Fitting a nanobody to the helices of YlbF

A lone histidine stood out among the leucines, methionines and glutamines of a largely helical site on the cell fate regulator YlbF, a YheA/YmcA/DUF963 family protein from Eubacteriales. This protein was the target for a 117-residue nanobody.

The target sequence, possibly one domain of the protein: MAKIDAALDLCVELGKILSETEEFQKMKEAEANLLHGEEARALVEGLQALQMEIQKKKLAGLQLTEEDKKRMQETEAKALANPLVKASFEAHEKFQGVMSLVSTKIREGINSNSQQMPTDEEEEEDLN

The starting nanobody: QVQLQESGGGLVQAGGSLRLSCKASGIFFFHYPTTWYRQAPGKERELVALITLFGTTDTVDSVKGRFTISRDNVQNTVYLEMNNLKPEDTAVYYCNALGLYSSSDYWGQGTQVTVSS

Folding the sequences together gives this model.
């Protein structure tokens, strides 16, 4: 097995473990609650429709008015005030934090092999 | 700070395939419409595909059936899978996320796709 194939296999196993984390489970629950919440769904659909409208104006060379900017801000604020929408944003932020840590640990692994540094066991005692 | 980074472009023969990626930091694609645009030399930037929160997608007629947009919320990445590429698909492809404060549209730097006969 080529080294790249082994690395990709490890990524799949990592993904399975990540799917069992509290952060991932809460993210999936918040997504489901948002998609099945009639009011929350309507607020998000309204926000997306407005974003599409604004994008079409920009592509047509039209300038956004101060009223356009106010509509966008008010529409976002209204959507984010909804508990299910807010919960979805918060859960995604937490899981993205997990993914950021995963990325950091991958970089540490790359550097550790190239530097032949001491193991974590020795460093754990030094932290006290 | 929001940053979008496109990758996956390159040179490919007509009939070939490419997969473009757009990785975000500072925003979460799940909550905003995400769009691929392209700009061929001497032409205006044009919409290619979009994806919404609910996974609803749309593509411009010229690429319908050949291009597929998708999203990976775990990696916070949006993809454009391009199949059966034609020379007229040659362009710089841009990822866009529309910021909620419209003066702050977020664009990647673009990735070149070149399709040769």

All structures and outcomes were computed rather than measured, with each effect judged by comparing predicted interfaces. Each variant was built on the baseline, the best design up to that point. Residues are numbered sequentially along each chain.

The first variant combined F to Q at position 30, in CDR1, with L to V at position 50, in CDR2, and came out level with the start in the prediction. Both mutations removed hydrophobic surface, but the model could not place either nanobody reliably on the target, so there were no contacts to compare. The start remained the baseline.

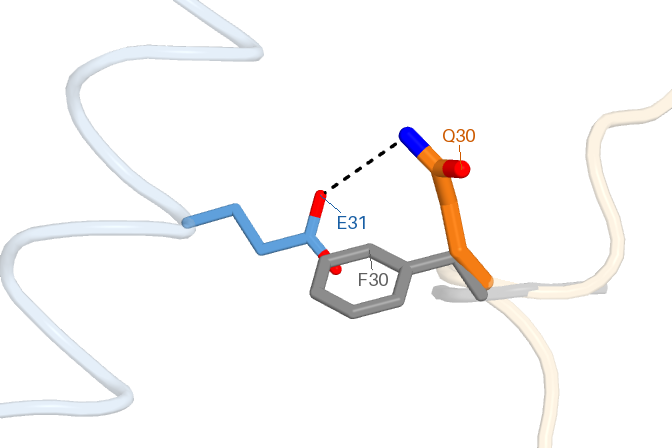
F to Q at position 30 near target E31, with the old binder laid onto the new pose, the old side chain gray, the new one orange and the target's residues blue. Only one of the repeated predictions is pictured each time, with dashes for its possible hydrogen bonds; a bond that most other predictions lack is treated as absent in the text.

In CDR3, L to R at position 100 left predicted affinity about the same. Exchanging a hydrophobic side chain for a positive charge still gave no trustworthy binding mode, and the mutation was dropped.

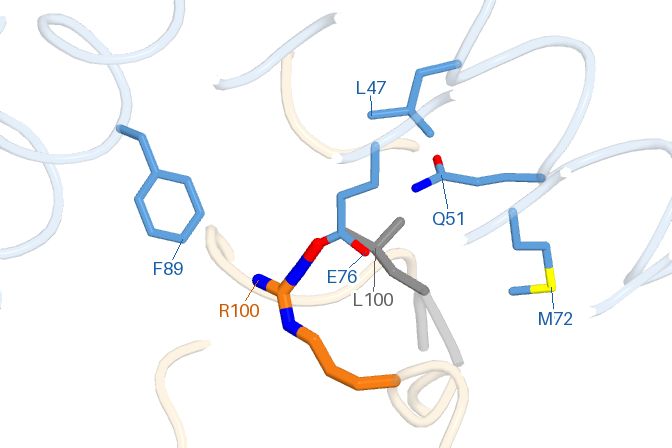
L to R at position 100, with target L47, Q51, M72, E76 and F89.

With P to L at position 33, in CDR1, the nanobody became far more likely to bind, by the model. It now took up a defined position, with L33 resting against target M52. Leucine suits the flexible, nonpolar side chain of methionine, and removing proline may also have freed the backbone to fit the site. This variant became the baseline.

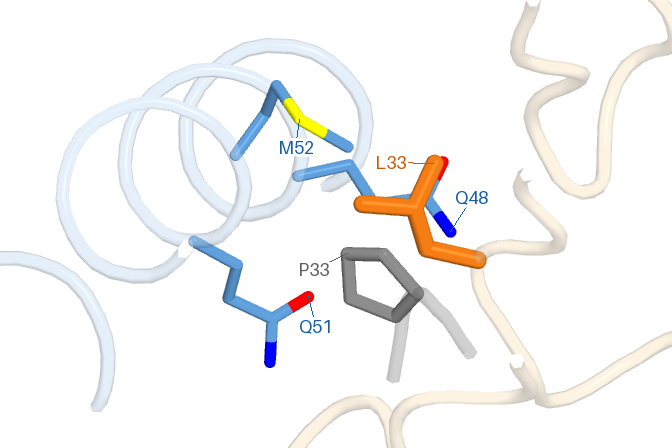
P to L at position 33, with target Q48, Q51 and M52.

The pair G to D at position 99 and L to P at position 100 was computed to be unfavorable. Both CDR3 positions kept their backbone hydrogen bonds to target Q51, but proline lost the packing that leucine had made against target V44, L47 and Q48. That loss was a plausible cause, although the new charge could also have mattered. Neither mutation was kept.

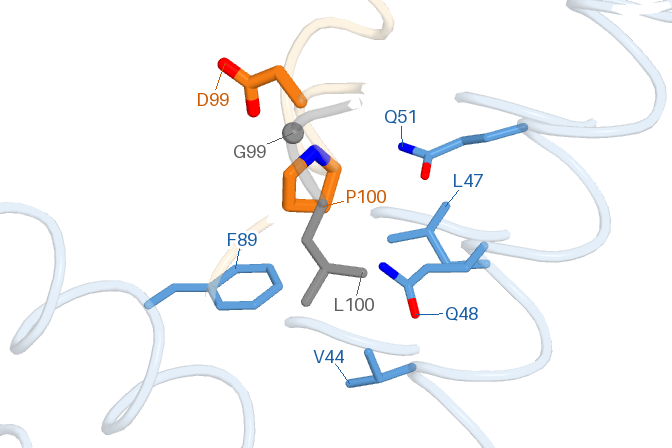
G to D at position 99 and L to P at position 100, with target V44, L47, Q48 and Q51.

On its own, G to A at position 99 was predicted to be tolerated. The backbone hydrogen bond to target Q51 persisted, and the added methyl group apparently neither helped nor obstructed. The baseline kept glycine.

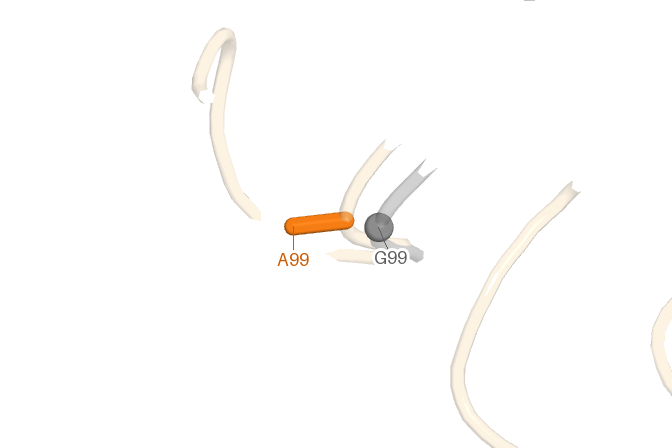
G to A at position 99, with no target residue close enough to draw.

Predicted affinity fell steeply with H to T at position 31 and L to Q at position 98. In the baseline, H31 in CDR1 lay against target H92, and L98 in CDR3 against target Q51. With both replaced, the model no longer found a reliable placement. Either contact may have been holding the nanobody in position, and both residues were retained.

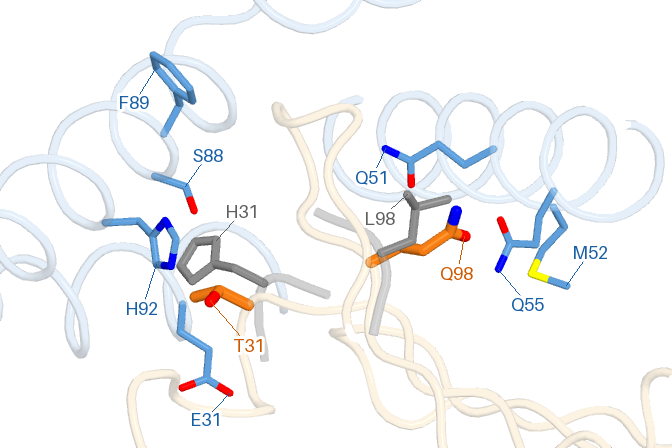
H to T at position 31 and L to Q at position 98, with target Q51, Q55, S88, F89 and H92.

A variant carrying F to L at position 28 and N to S at position 96 came out behind in the prediction. In CDR1, F28 had touched target M27 and F95, whereas leucine reached only M27. In CDR3, the shorter serine lost the hydrogen bond that N96 had made to target Q55. Reduced reach at either position could explain the result, and the baseline stood.

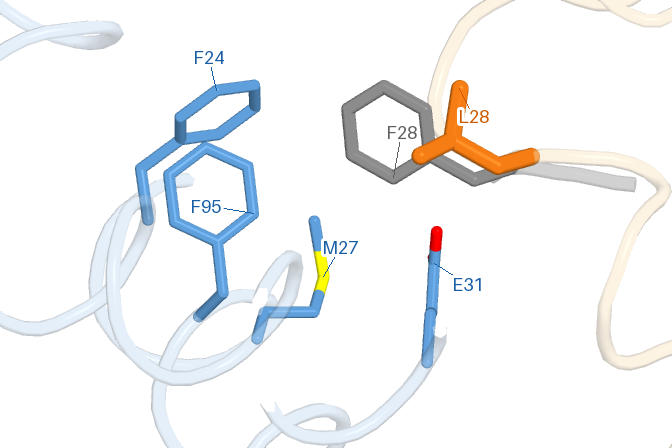
F to L at position 28, with target F24, M27, E31 and F95.

Next came Y to K at position 101 and D to E at position 105, both in CDR3, and predicted affinity rose sharply. The local contacts did not explain it. Y101 had packed against target L80, V85 and F89, while lysine kept only L80. D105 had grazed target Q55, and glutamate had no consistent partner.

Elsewhere, binder F28 gained packing against target H92 and Q96, and binder H31 formed a hydrogen bond to target S88, while binder N96 lost its bond to target Q55. The nanobody may have shifted to seat CDR1 better, though neither mutation could be credited alone. Both entered the baseline.

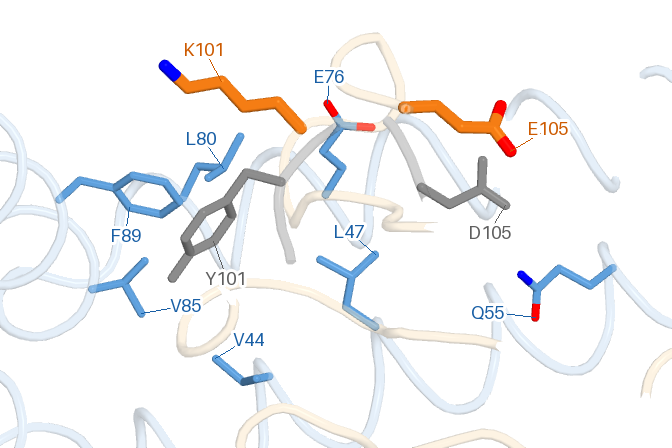
Y to K at position 101 and D to E at position 105, with target Q55, L80, V85 and F89.

L to I at position 98 was computed to be favorable. Both isomers lay against target Q51, but isoleucine branches closer to the backbone and may have adjusted the surrounding fit. Binder H31 gained a backbone hydrogen bond to target Q48, binder L33 gained packing there, and the nanobody's framework L47 met target M52. In exchange, binder Y37 lost its hydrogen bond to target Q55, and binder L100 left target Q48. The isoleucine was carried forward.

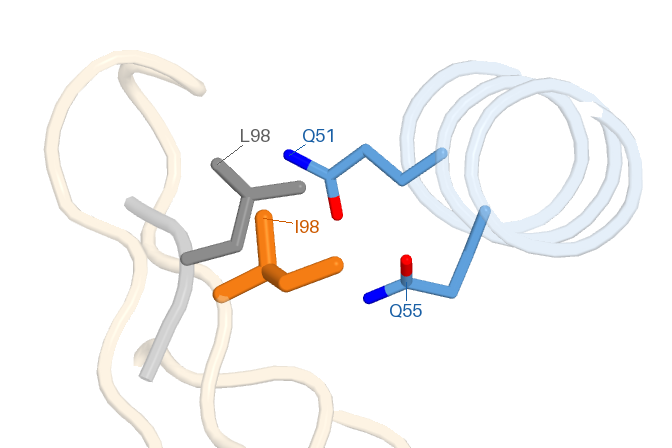
L to I at position 98, with target Q51 and Q55.

Together, G to T at position 99 and S to R at position 102 made the nanobody less likely to bind, by the model. Their backbone hydrogen bonds, to target Q51 and E76 respectively, survived. However, binder H31 lost its bond to target Q48, and binder L100 moved from target L80 to Q48. New hydrogen bonds from binder Y37 to target Q55 and binder S103 to target Q51 apparently did not compensate. The bulkier side chains may have displaced CDR3, and neither was adopted.

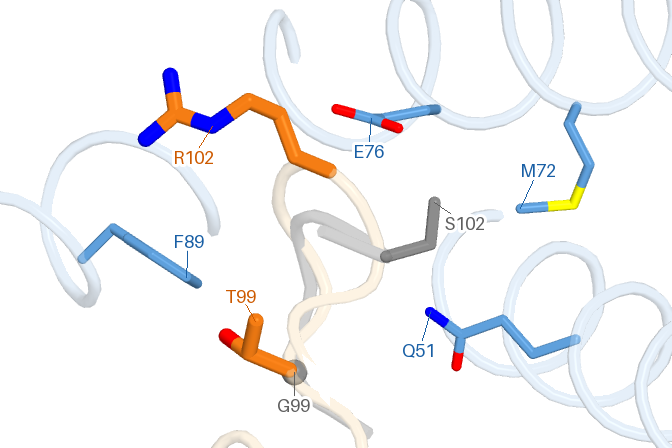
G to T at position 99 and S to R at position 102, with target Q51, M72, E76 and F89.

Back in CDR1, L to Y at position 33 was predicted to be damaging. Tyrosine touched target Q48, Q51 and M52, just as leucine had. Yet binder H31 lost its bond to target Q48, binder L47 parted from target M52, and binder K101 lost a contact it had by then made with target F89. The larger ring may have propped the surfaces apart, and leucine stayed.

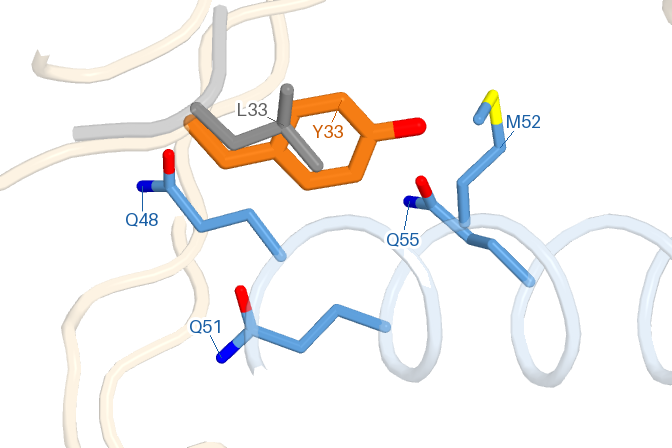
L to Y at position 33, with target Q48, Q51, M52 and Q55.

The single mutation H to F at position 31 came out far behind in the prediction. Phenylalanine preserved the packing against target S88, F89 and H92, but the hydrogen bond to S88 and the backbone bond to target Q48 disappeared. Binder L47 and L100 also lost their contacts with target M52 and F89, respectively. Histidine offers a flat ring with nitrogens that can hydrogen bond, and this site appeared to favor that combination. The baseline was unchanged.

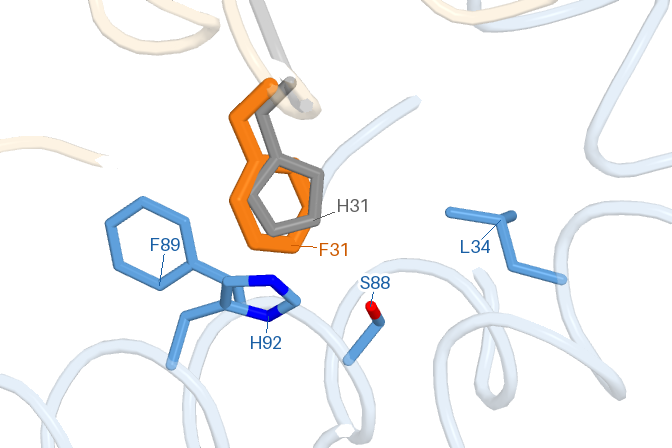
H to F at position 31, with target L34, S88, F89 and H92.

In CDR2, L to S at position 53 was computed to be about neutral. Serine gave up leucine's packing against target L34 and V44, but kept the backbone hydrogen bond to target Q48 and also bonded to it through its side chain. Neighboring binder F54 gained contact with target E45. The gains seemed to offset the losses, and the baseline retained leucine.

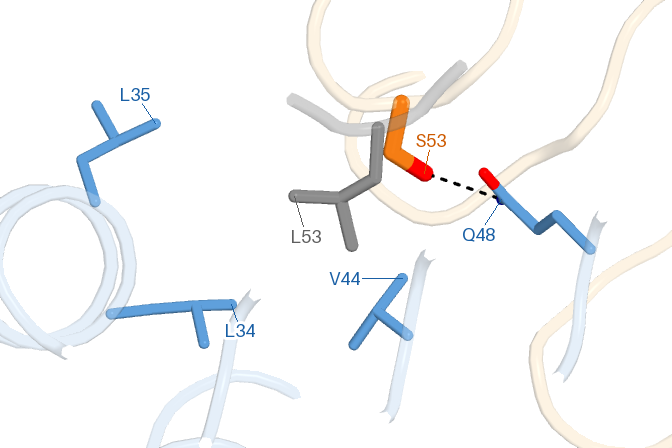
L to S at position 53, with target L34, L35, V44 and Q48.

Combining H to F at position 31 with I to L at position 98 was predicted to be severely damaging. Position 31 again lost its hydrogen bonds, and this time its contact with target F89 too, while position 98 still lay against target Q51. A new salt bridge between binder D58 and target K56 did not rescue the variant, which was discarded. The result agreed with the earlier single mutations at both positions.

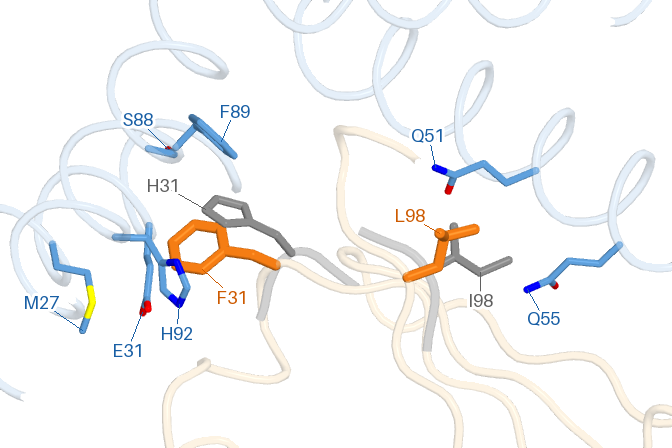
H to F at position 31 and I to L at position 98, with target Q51, Q55, S88, F89 and H92.

Tried alone, N to S at position 96 made little difference to predicted affinity and was not kept. Asparagine now only brushed target Q55, so there was probably little to lose when serine made no lasting contact. This did not settle its role in the earlier double mutation, when N96 still had a hydrogen bond.

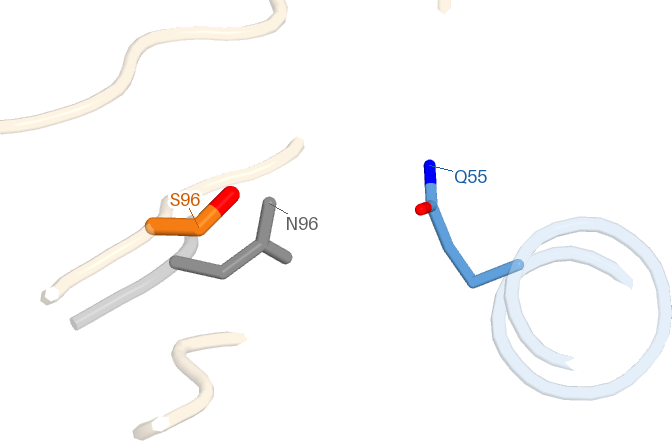
N to S at position 96, with target Q55.

The best design therefore carried P to L at position 33, L to I at position 98, Y to K at position 101 and D to E at position 105. The model was confident of its interface and rated it far more likely to bind than the start.

Its sequence: QVQLQESGGGLVQAGGSLRLSCKASGIFFFHYLTTWYRQAPGKERELVALITLFGTTDTVDSVKGRFTISRDNVQNTVYLEMNNLKPEDTAVYYCNAIGLKSSSEYWGQGTQVTVSS

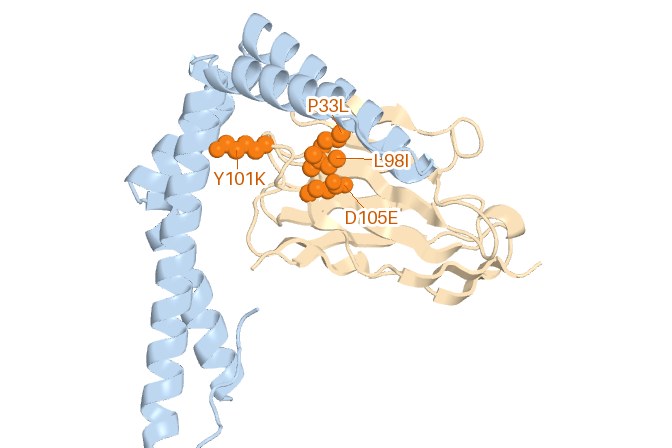
The whole final complex, with the target pale blue, the binder pale orange and the side chains that differ from the start as orange spheres.

Against this target, the predictions favored a binder anchored through CDR1. Position 31 did best with histidine, packed against target S88, F89 and H92 and hydrogen bonded to S88 and Q48. Position 33 favored a medium-sized aliphatic side chain against target Q48, Q51 and M52. Aromatic residues covered nearby surface, with binder F28 on target F95 and Q96, and binder F30 and F54 on target L34 and L35, although none was tested alone.

In CDR3, the predictions favored isoleucine at 98 against target Q51, a small residue at 99, and leucine at 100 against target L80 and F89. Binder K101 and E105 were favored as a pair, with lysine ending up on that same hydrophobic patch and glutamate hydrogen bonded to target Q55. Positions 53 and 96 tolerated serine. The model argued against phenylalanine at 31, proline or tyrosine at 33 and, less certainly, larger residues at 99 or proline at 100. Several disfavored mutations kept their own contacts while others around them were lost, so the fit of the whole interface appeared to matter as much as the local one.